Designing a nanobody against MacB

The surface this nanobody covers on MacB, the macrolide export ATP-binding/permease protein, combines helices, strands and loops, with hydrophobic side chains lying among charged ones. Every structure and binding outcome here is predicted by computation, and none is measured.

Target sequence: MLRLTDIHKSYRVGPTTVDVLKGISLMVEQGELLSIIGPSGSGKSTLMNIMGLLEQPSAGTYTVGETKITYDDDRTLSSLRNRMIGFVFQQYHLLPRLTAIDNVGLPLIYRGIDEKEIAERSTEYIKKVEMQERSHHKPMELSGGQQQRIAIARALVGSPAIILADEPTGALDTHTGQEIMNLFKRLNEEEGITIVVITHDPKIAAQCKRKVELRDGIITG

Starting nanobody: QVQLVESGGGSVQAGGSLRLSCAASGVDLVLLSMGWFRQAPGKQREFVAAIYTLNGDTYYADSVKGRFTITRDNAKNTMYLQMDSLKPEDTAVYYCNAEFVGYLYLLEDYWGQGTQVTVSS

The two are predicted to dock like this:
């Protein structure tokens, strides 16, 4: 479960302050499939960065599970990020020199887990996204949809509290994008995975059980 | 943040040996590869050697094959370059390079400040 309370984010630009988030309160329940929709400039990227422990808010509080987030130590934040948050990106962010299965295992390498356990868990999760027959392929040998399936497995392999998916179908054709959304729905419904989809696309947002609209740094719906 | 600390440079006569080391540290990054580049005065920086940390594969520029050996201590994120049969043309500033995978799964390159190797004839 994630709870943001009165989250503000401001940046200093020369002599002025630009307020990007203007008091965001949002609770994400465990097992939710939620979309955050908003236009360019709405603050959704900034909100995602705060939810992903990539930026500190200017004010307010953020709790993930039972842990209230503090920003006083980079090593602590890195550990929390690795343990609690799985990321899925529009451009996949697969390392081109690594095979699919090695990309899946990256979060476990951060933890210092031994190579045998990494291989076993990576094999399990690549099967969950139906990519076991291409586990030794490199990203350039995979379609966009296949690459995103690998990225989803990578996000899951560490058993995170939440998946943050940033425009996860934005680089995919409509049919392939629908297959990816169906995979998110299945993971949510059958395994109870908490998923937040950040998107500007109303058709994608409508497939989530809950839709939160962000406009000019404020939740409007 | 990632830091690269180099040591082992110096002066030696042709035919001699030197051992360079580079220690890498990072709190939230996976070290993917470490390597050495060099730059002689008036020339472009050129690749010397690298080691890929996940499988231990090593790669060498043709000009150093058989004379230089790169190794790594995985436990300490420290890389070594044993340079044997040194030639005057090996004279250069040697730079440690490390590729890390950040928490956004993007490659991040880091460079040391360089260490001088001088080989006199």
């Amino acid at each position: 479960m994630l709870r943001l309370t009165d989250i503000h984010k401001s940046y200093r630009v020369g002599p002025t302050t630009v307020d990007v988030l203007k008091g965001i309160s949002l609770m994400v329940e465990q097992g939710e499939l939620l979309s955050i929709i908003g236009p360019s400039g709405s603050g959704k990227s900034t909100l995602m960065n705060i939810m992903g422990l990539l930026e500190q808010p200017s004010a307010g509080t953020y709790t993930v599970g039972e842990t209230k987030i503090t920003y006083d130590d980079d090593r602590t934040l890195s550990s929390l990020r690795n343990r609690m948050i799985g990321f899925v990106f529009q451009q996949y962010h697969l390392l081109p020199r690594l095979t699919a299965i090695d990309n899946v295992g990256l979060p476990l390498i951060y933890r210092g887990i031994d190579e045998k356990e990494i291989a076993e868990r990576s094999t399990e999760y690549i099967k969950k996204v139906e990519m076991q027959e291409r586990s030794h392929h490199k990203p350039m040998e995979l379609s966009g949809g296949q690459q995103q399936r690998i990225a989803i497995a990578r996000a899951l392999v560490g058993s995170p509290a939440i998946i943050l998916a940033d425009e996860p179908t934005g680089a995919l054709d409509t049919h392939t994008g629908q297959e990816i959304m169906n995979l998110f729905k299945r993971l949510n419904e059958e395994e109870g995975i908490t998923i937040v989809v950040i998107t500007h696309d109303p058709k994608i947002a409508a497939q989530c059980k809950r839709k939160v609209e962000l406009r000019d740094g404020i939740i409007t719906g | 943040q990632v830091q690269l600390v180099e040591s082992g440079g110096g002066s030696v006569q042709a035919g001699g040996s030197l051992r360079l080391s580079c220690a890498a540290s990072g709190v939230d990054l996976v070290l993917l590869s470490m390597g050495w580049f060099r730059q002689a005065p008036g020339k472009q920086r050129e690749f010397v050697a690298a080691i890929y940390t996940l499988n231990g594969d090593t790669y060498y520029a043709d000009s150093v094959k058989g004379r230089f050996t790169i190794t790594r201590d995985n436990a300490k994120n420290t890389m070594y370059l044993q340079m044997d049969s040194l030639k005057p043309e090996d004279t250069a500033v040697y730079y440690c390079n490390a590729e890390f995978v950040g928490y956004l799964y993007l490659l991040e390159d880091y460079w040391g400040q360089g260490t001088q190797v001088t080989v006199s004839s």

Residues are numbered sequentially along each chain, without an antibody numbering scheme. Every swap is in the binder, and each design is built on and compared with the best design so far.

1. What happens with V101A and Y105F, both in CDR3? Result: The design underperforms in silico and is set aside. Originally, binder Val101 touches target Leu95 and forms a backbone hydrogen bond with Tyr110, while binder Tyr105 lies against target Phe89, His93, Leu106 and Arg154. The variant has no reliable pose, so its contacts cannot be read.

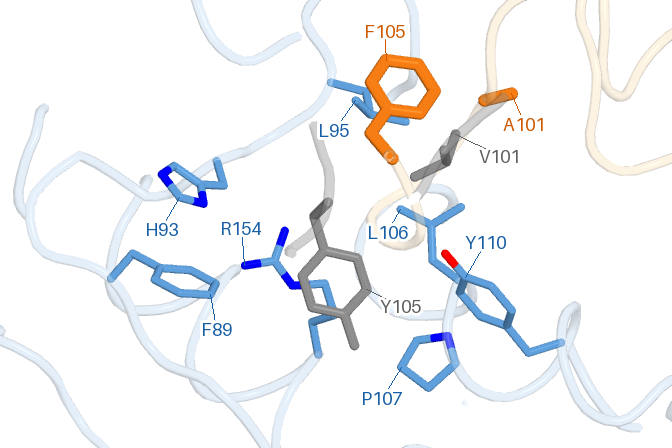
V101A and Y105F overlaid on the earlier pose near target His93, Leu95 and Tyr110, with old side chains gray, new ones orange and target residues blue. Dashes in these pictures mark polar contacts in a single prediction; a bond that most other predictions lack is treated as absent in the text.

2. What if Y105F comes with D28G in CDR1 and Y52E and L54F in CDR2? Result: The modelled interaction gets stronger, and all four swaps carry forward. Binder Glu52 forms a salt bridge with target Arg97, which tyrosine only grazed. The larger binder Phe54 extends from target Leu98 to Asp102, Leu106 and Ile109, and binder Phe105 adds target Pro107. Binder Gly28 gives up a hydrogen bond to target Ser78. No swap earns the credit alone, but V101A now seems the likelier problem in design 1.

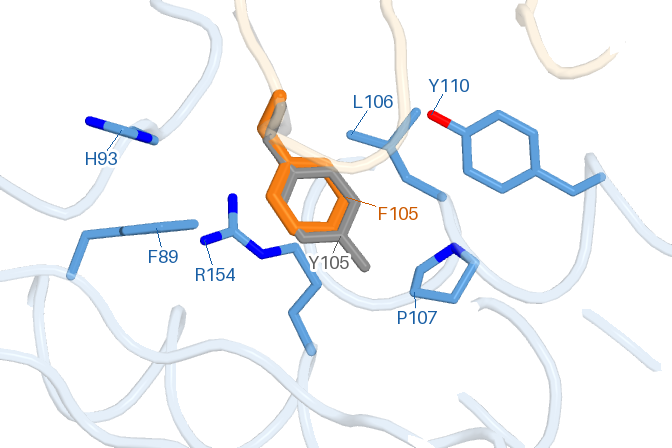
Y105F beside target Phe89, His93, Leu106, Pro107, Tyr110 and Arg154.

3. How do V30A in CDR1, F54Y, V101I and L104I fare? Result: They are expected to reduce affinity greatly and are dropped. The smaller binder Ala30 loses target Ile109, and binder Tyr54 loses target Leu106 and Ile109. Binder Ile101 lacks the backbone bond to target Tyr110, while binder Ile104 keeps leucine's contacts. Thinner hydrophobic coverage of this target helix is a plausible cause.

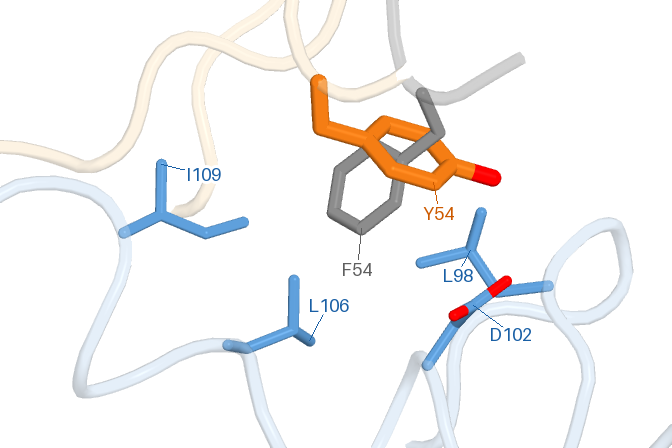
F54Y with target Leu98, Asp102, Leu106 and Ile109.

4. Do V101L and Y103F in CDR3 change the prediction? Result: The pair is predicted to be deleterious and is not kept. Binder Leu101 adds side-chain contact with target Leu106 and Tyr110. Binder Phe103 still rests on target Leu54 and Arg81 but loses the backbone hydrogen bond to Tyr110. Extra contacts evidently do not guarantee a better design.

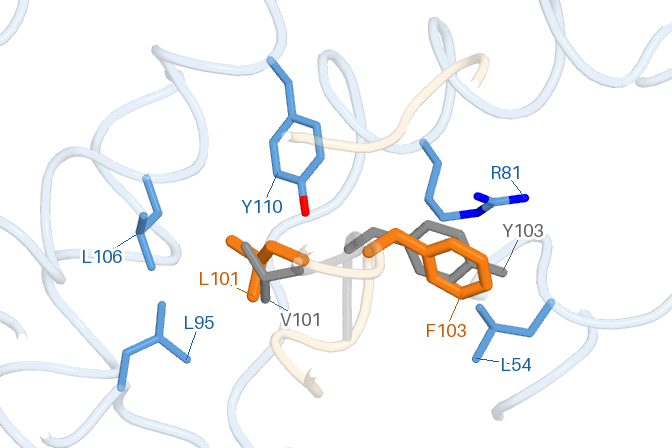
V101L and Y103F among target Leu54, Arg81, Leu95, Leu106 and Tyr110.

5. What follows from L32T in CDR1 and G102E in CDR3? Result: The modelled interaction weakens, so neither stays. Binder Leu32 sat against target Leu95, which the shorter, more polar threonine hardly reaches. Binder Glu102 loses the backbone bond that glycine made to target Tyr110. Either loss could matter.

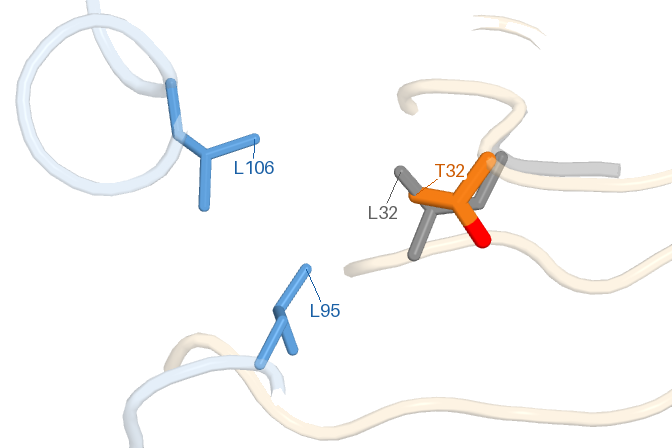
L32T near target Leu95 and Leu106.

6. And S33L in CDR1, together with F54Y, Y103W and L106F? Result: This design underperforms badly in silico and is discarded. No dependable pose emerges. All four side chains grow, including binder residues 103 and 106, which lay against target Leu54 and Arg81, and His93, respectively. Crowding is possible, but unproven.

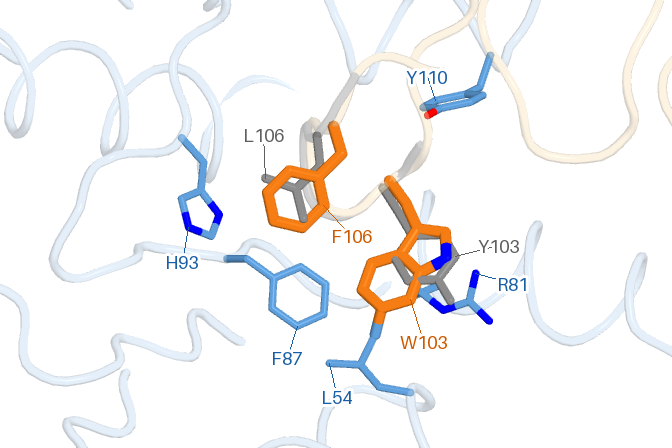
Y103W and L106F with target Leu54, Arg81, Phe87, His93 and Tyr110.

7. Where do V30L and G102N take us? Result: They are expected to enhance affinity and join the best design so far. Binder Leu30 covers target Ile109 and Tyr110 as valine did, and binder Asn102 preserves the backbone bond to Tyr110. Binder Phe54 actually loses target Leu106. The longer leucine may fit the helix more snugly, though the contacts do not establish why the pair helps.

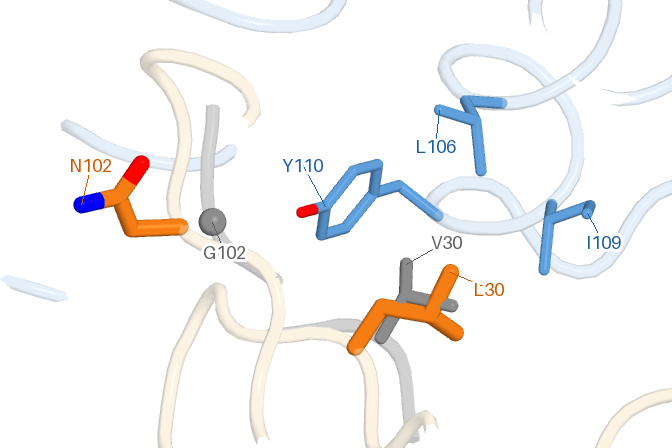
V30L and G102N beside target Leu106, Ile109 and Tyr110.

8. What is the effect of V27E and S33W in CDR1? Result: Predicted binding gets weaker, and both are left behind. Binder Glu27 keeps valine's contact with target Arg75 and adds a salt bridge. Binder Trp33 loses serine's faint touch on target Arg97. The bulky tryptophan may be costly, or an exposed salt bridge may add little.

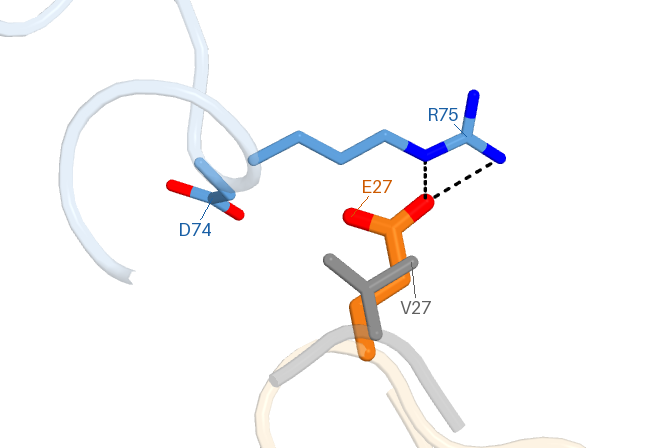
V27E near target Asp74 and Arg75.

9. Suppose we combine S33A with Y103F? Result: The combination is predicted to be neutral, and the best design so far stands. Binder Phe103 meets target Leu54 and Arg81 just as tyrosine does, suggesting that the ring matters more than its hydroxyl. Binder Ala33 makes no stable contact, and the salt bridge from binder Glu52 to target Arg97 disappears without an evident net cost.

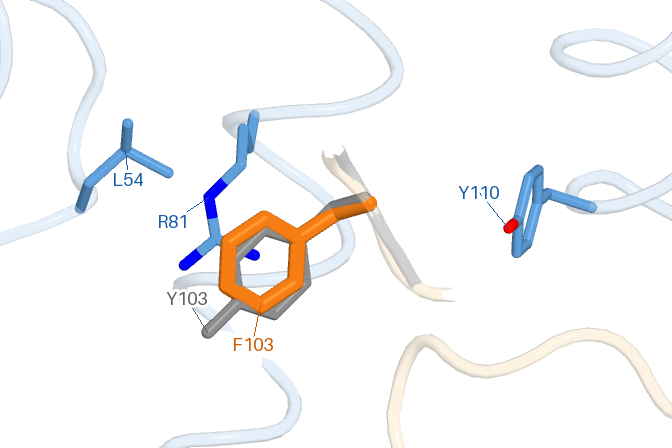
Y103F with target Leu54, Arg81 and Tyr110.

10. How does CDR3 respond to N102W and L106Y? Result: The modelled interaction becomes much weaker, and the swaps are dropped. Binder Asn102 had bonded to target Tyr110 and binder Leu106 had touched target His93, but now the pose is uncertain. Two large rings may be more than this loop can accommodate.

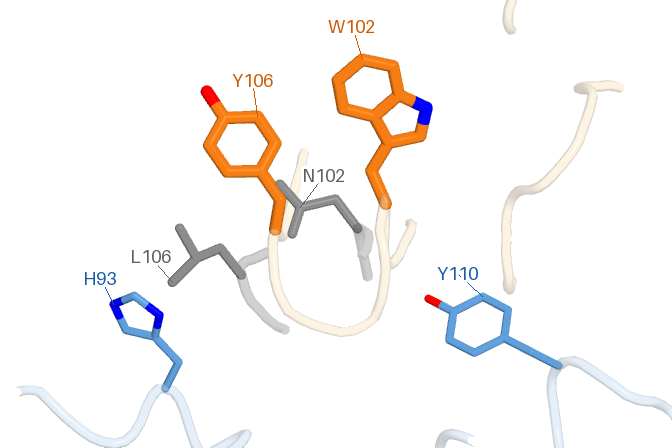
N102W and L106Y near target His93 and Tyr110.

11. What about G28Y and L29F in CDR1? Result: A large reduction in affinity is expected, so neither is retained. Both binder positions only brush target Tyr110 before and after, and position 28 loses a faint touch on target Ser78. These contacts do not explain the drop, though replacing a flexible glycine might reshape the loop.

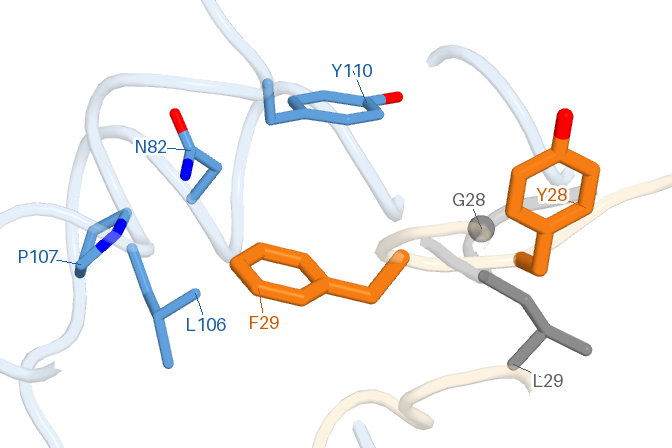
G28Y and L29F, with the old binder overlaid on the new pose, near target Asn82, Leu106, Pro107 and Tyr110.

12. What do E52F, N102T, L104I and L106Y do together? Result: The design underperforms in silico and goes no further. Binder Phe52 leans on target Arg97 but cannot form glutamate's salt bridge, and binder Phe105 loses target Pro107. Binder Thr102 and Ile104 keep their backbone bonds, while binder Tyr106 gains a hydrogen bond to target His93. Because that tyrosine fits here, tryptophan looks the likelier disruption in design 10.

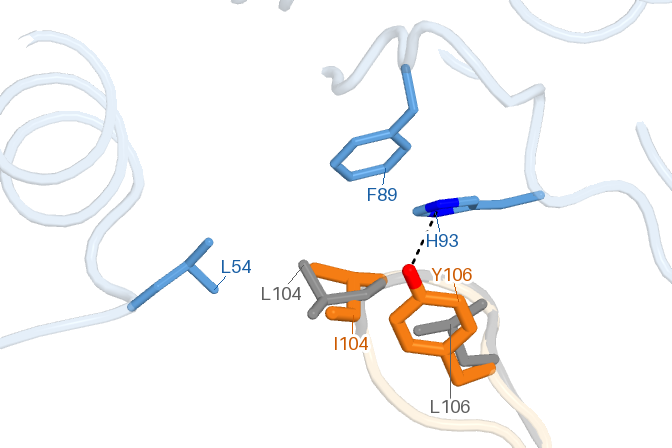
L104I and L106Y with target Leu54, Phe89 and His93.

13. What comes of T53V in CDR2 and F100R in CDR3? Result: The pair is predicted to be beneficial and carries forward. Neither position holds a lasting contact with the target, before or after. Elsewhere, binder Leu32 gains target Arg97 and Leu98, and binder Phe54 regains target Leu106. The effect is probably indirect, perhaps through how the loops settle.

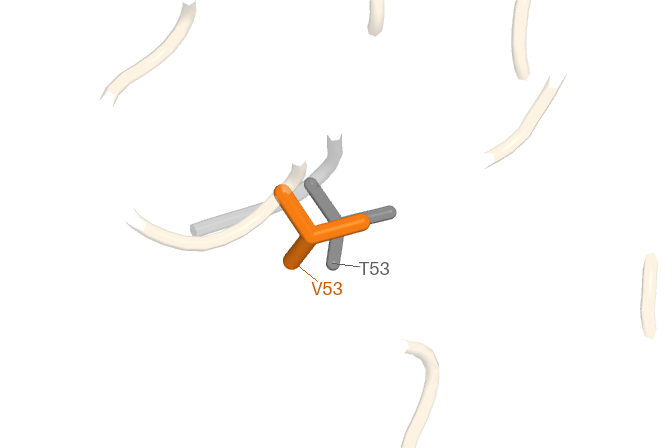
T53V, with no target residue close enough to draw.

14. How do L32H and E52A compare? Result: The modelled interaction gets weaker, and neither swap is adopted. Binder His32 trades leucine's packing against target Arg97 and Leu98 for a hydrogen bond to Arg97. Binder Ala52 loses the salt bridge, and binder Phe54 slips off target Leu106. One new polar bond seems insufficient compensation.

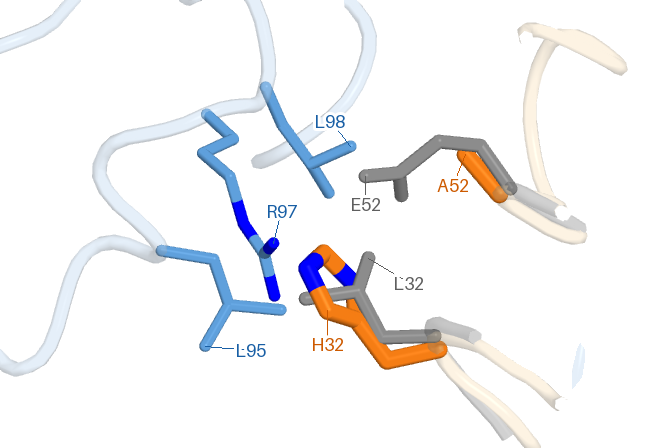
L32H and E52A near target Leu95, Arg97 and Leu98.

15. What do we see with G28T and E52P? Result: These are predicted to be strongly deleterious and are discarded. Neither new residue stays in touch with the target, so the Arg97 salt bridge is gone. Binder Val27 also loses target Arg75, and binder Leu32 loses target Arg97. Both swaps restrict backbone freedom, which may displace CDR1 and CDR2.

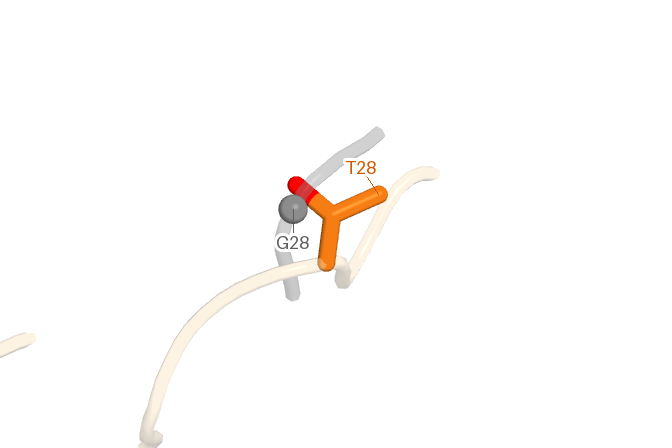
G28T, with the old binder overlaid on the new pose and no target residue close enough to draw.

16. How do L106P and L107I play out in CDR3? Result: The design falls far behind in silico and is set aside. The two binder leucines had rested on target His93 and Leu95, respectively, and the variant cannot be placed with confidence. Proline and a beta-branched isoleucine could distort the loop.

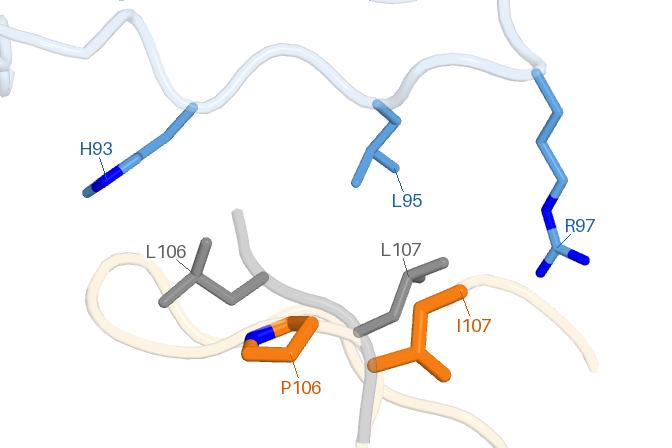
L106P and L107I beside target His93, Leu95 and Arg97.

17. What happens with L32V, F54Y, Y103F and L106G? Result: Affinity is expected to fall sharply, and none is kept. There is no trustworthy pose to inspect. The swaps shorten binder side chains that met target Arg97, Leu98 and His93, and add a hydroxyl at binder position 54, facing target Leu98, Leu106 and Ile109. Y103F, tolerated in design 9, is the least suspect.

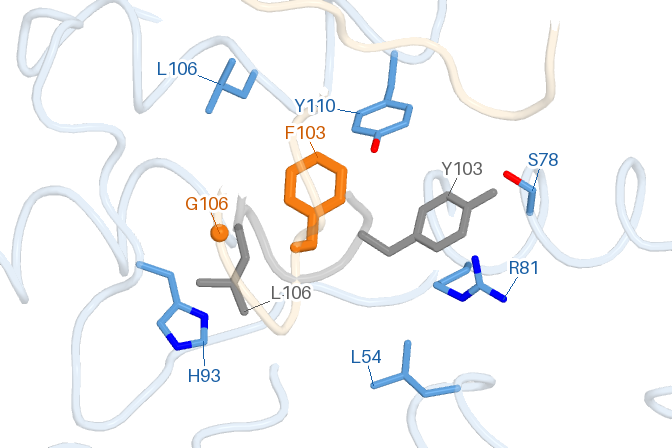
Y103F and L106G overlaid on the earlier pose near target Leu54, Arg81, His93 and Tyr110.

The overall best is design 13, which carries D28G, V30L, Y52E, T53V, L54F, F100R, G102N and Y105F. It far outperforms the starting nanobody in silico, although its predicted interface is only moderately confident.

Final nanobody: QVQLVESGGGSVQAGGSLRLSCAASGVGLLLLSMGWFRQAPGKQREFVAAIEVFNGDTYYADSVKGRFTITRDNAKNTMYLQMDSLKPEDTAVYYCNAERVNYLFLLEDYWGQGTQVTVSS

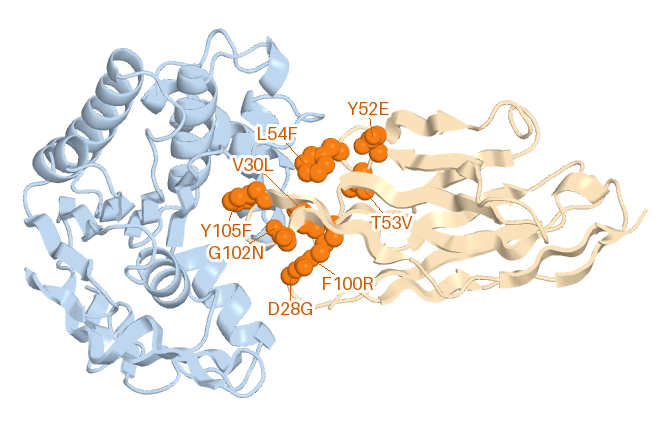
The final complex, with the target pale blue, the binder pale orange and the changed side chains as orange spheres.

What does MacB want from a binder? The predictions favor a largely hydrophobic CDR3, with Val101 and Leu107 on target Leu95, an aromatic residue at 103 on target Leu54 and Arg81, Leu104 on target Leu54 and Phe89, and Phe105 and Leu106 around target His93. Backbone hydrogen bonds run from binder 101 and 102 to target Tyr110, and from binder 104 to target His93. Binder Leu30, Leu32 and Phe54 extend the nonpolar cover over target Leu98, Leu106, Ile109 and Tyr110. Charges complement it, with binder Glu52 and Glu99 pairing with target Arg97, and framework Lys76 with target Glu115.

The predictions also favor keeping binder Gly28 and avoiding tyrosine at 54, bulk at 33, tryptophan or glutamate at 102, polar residues at 32, proline at 52 or 106, and replacements for Val101. Since swaps always came in groups, these preferences are inferences from combinations.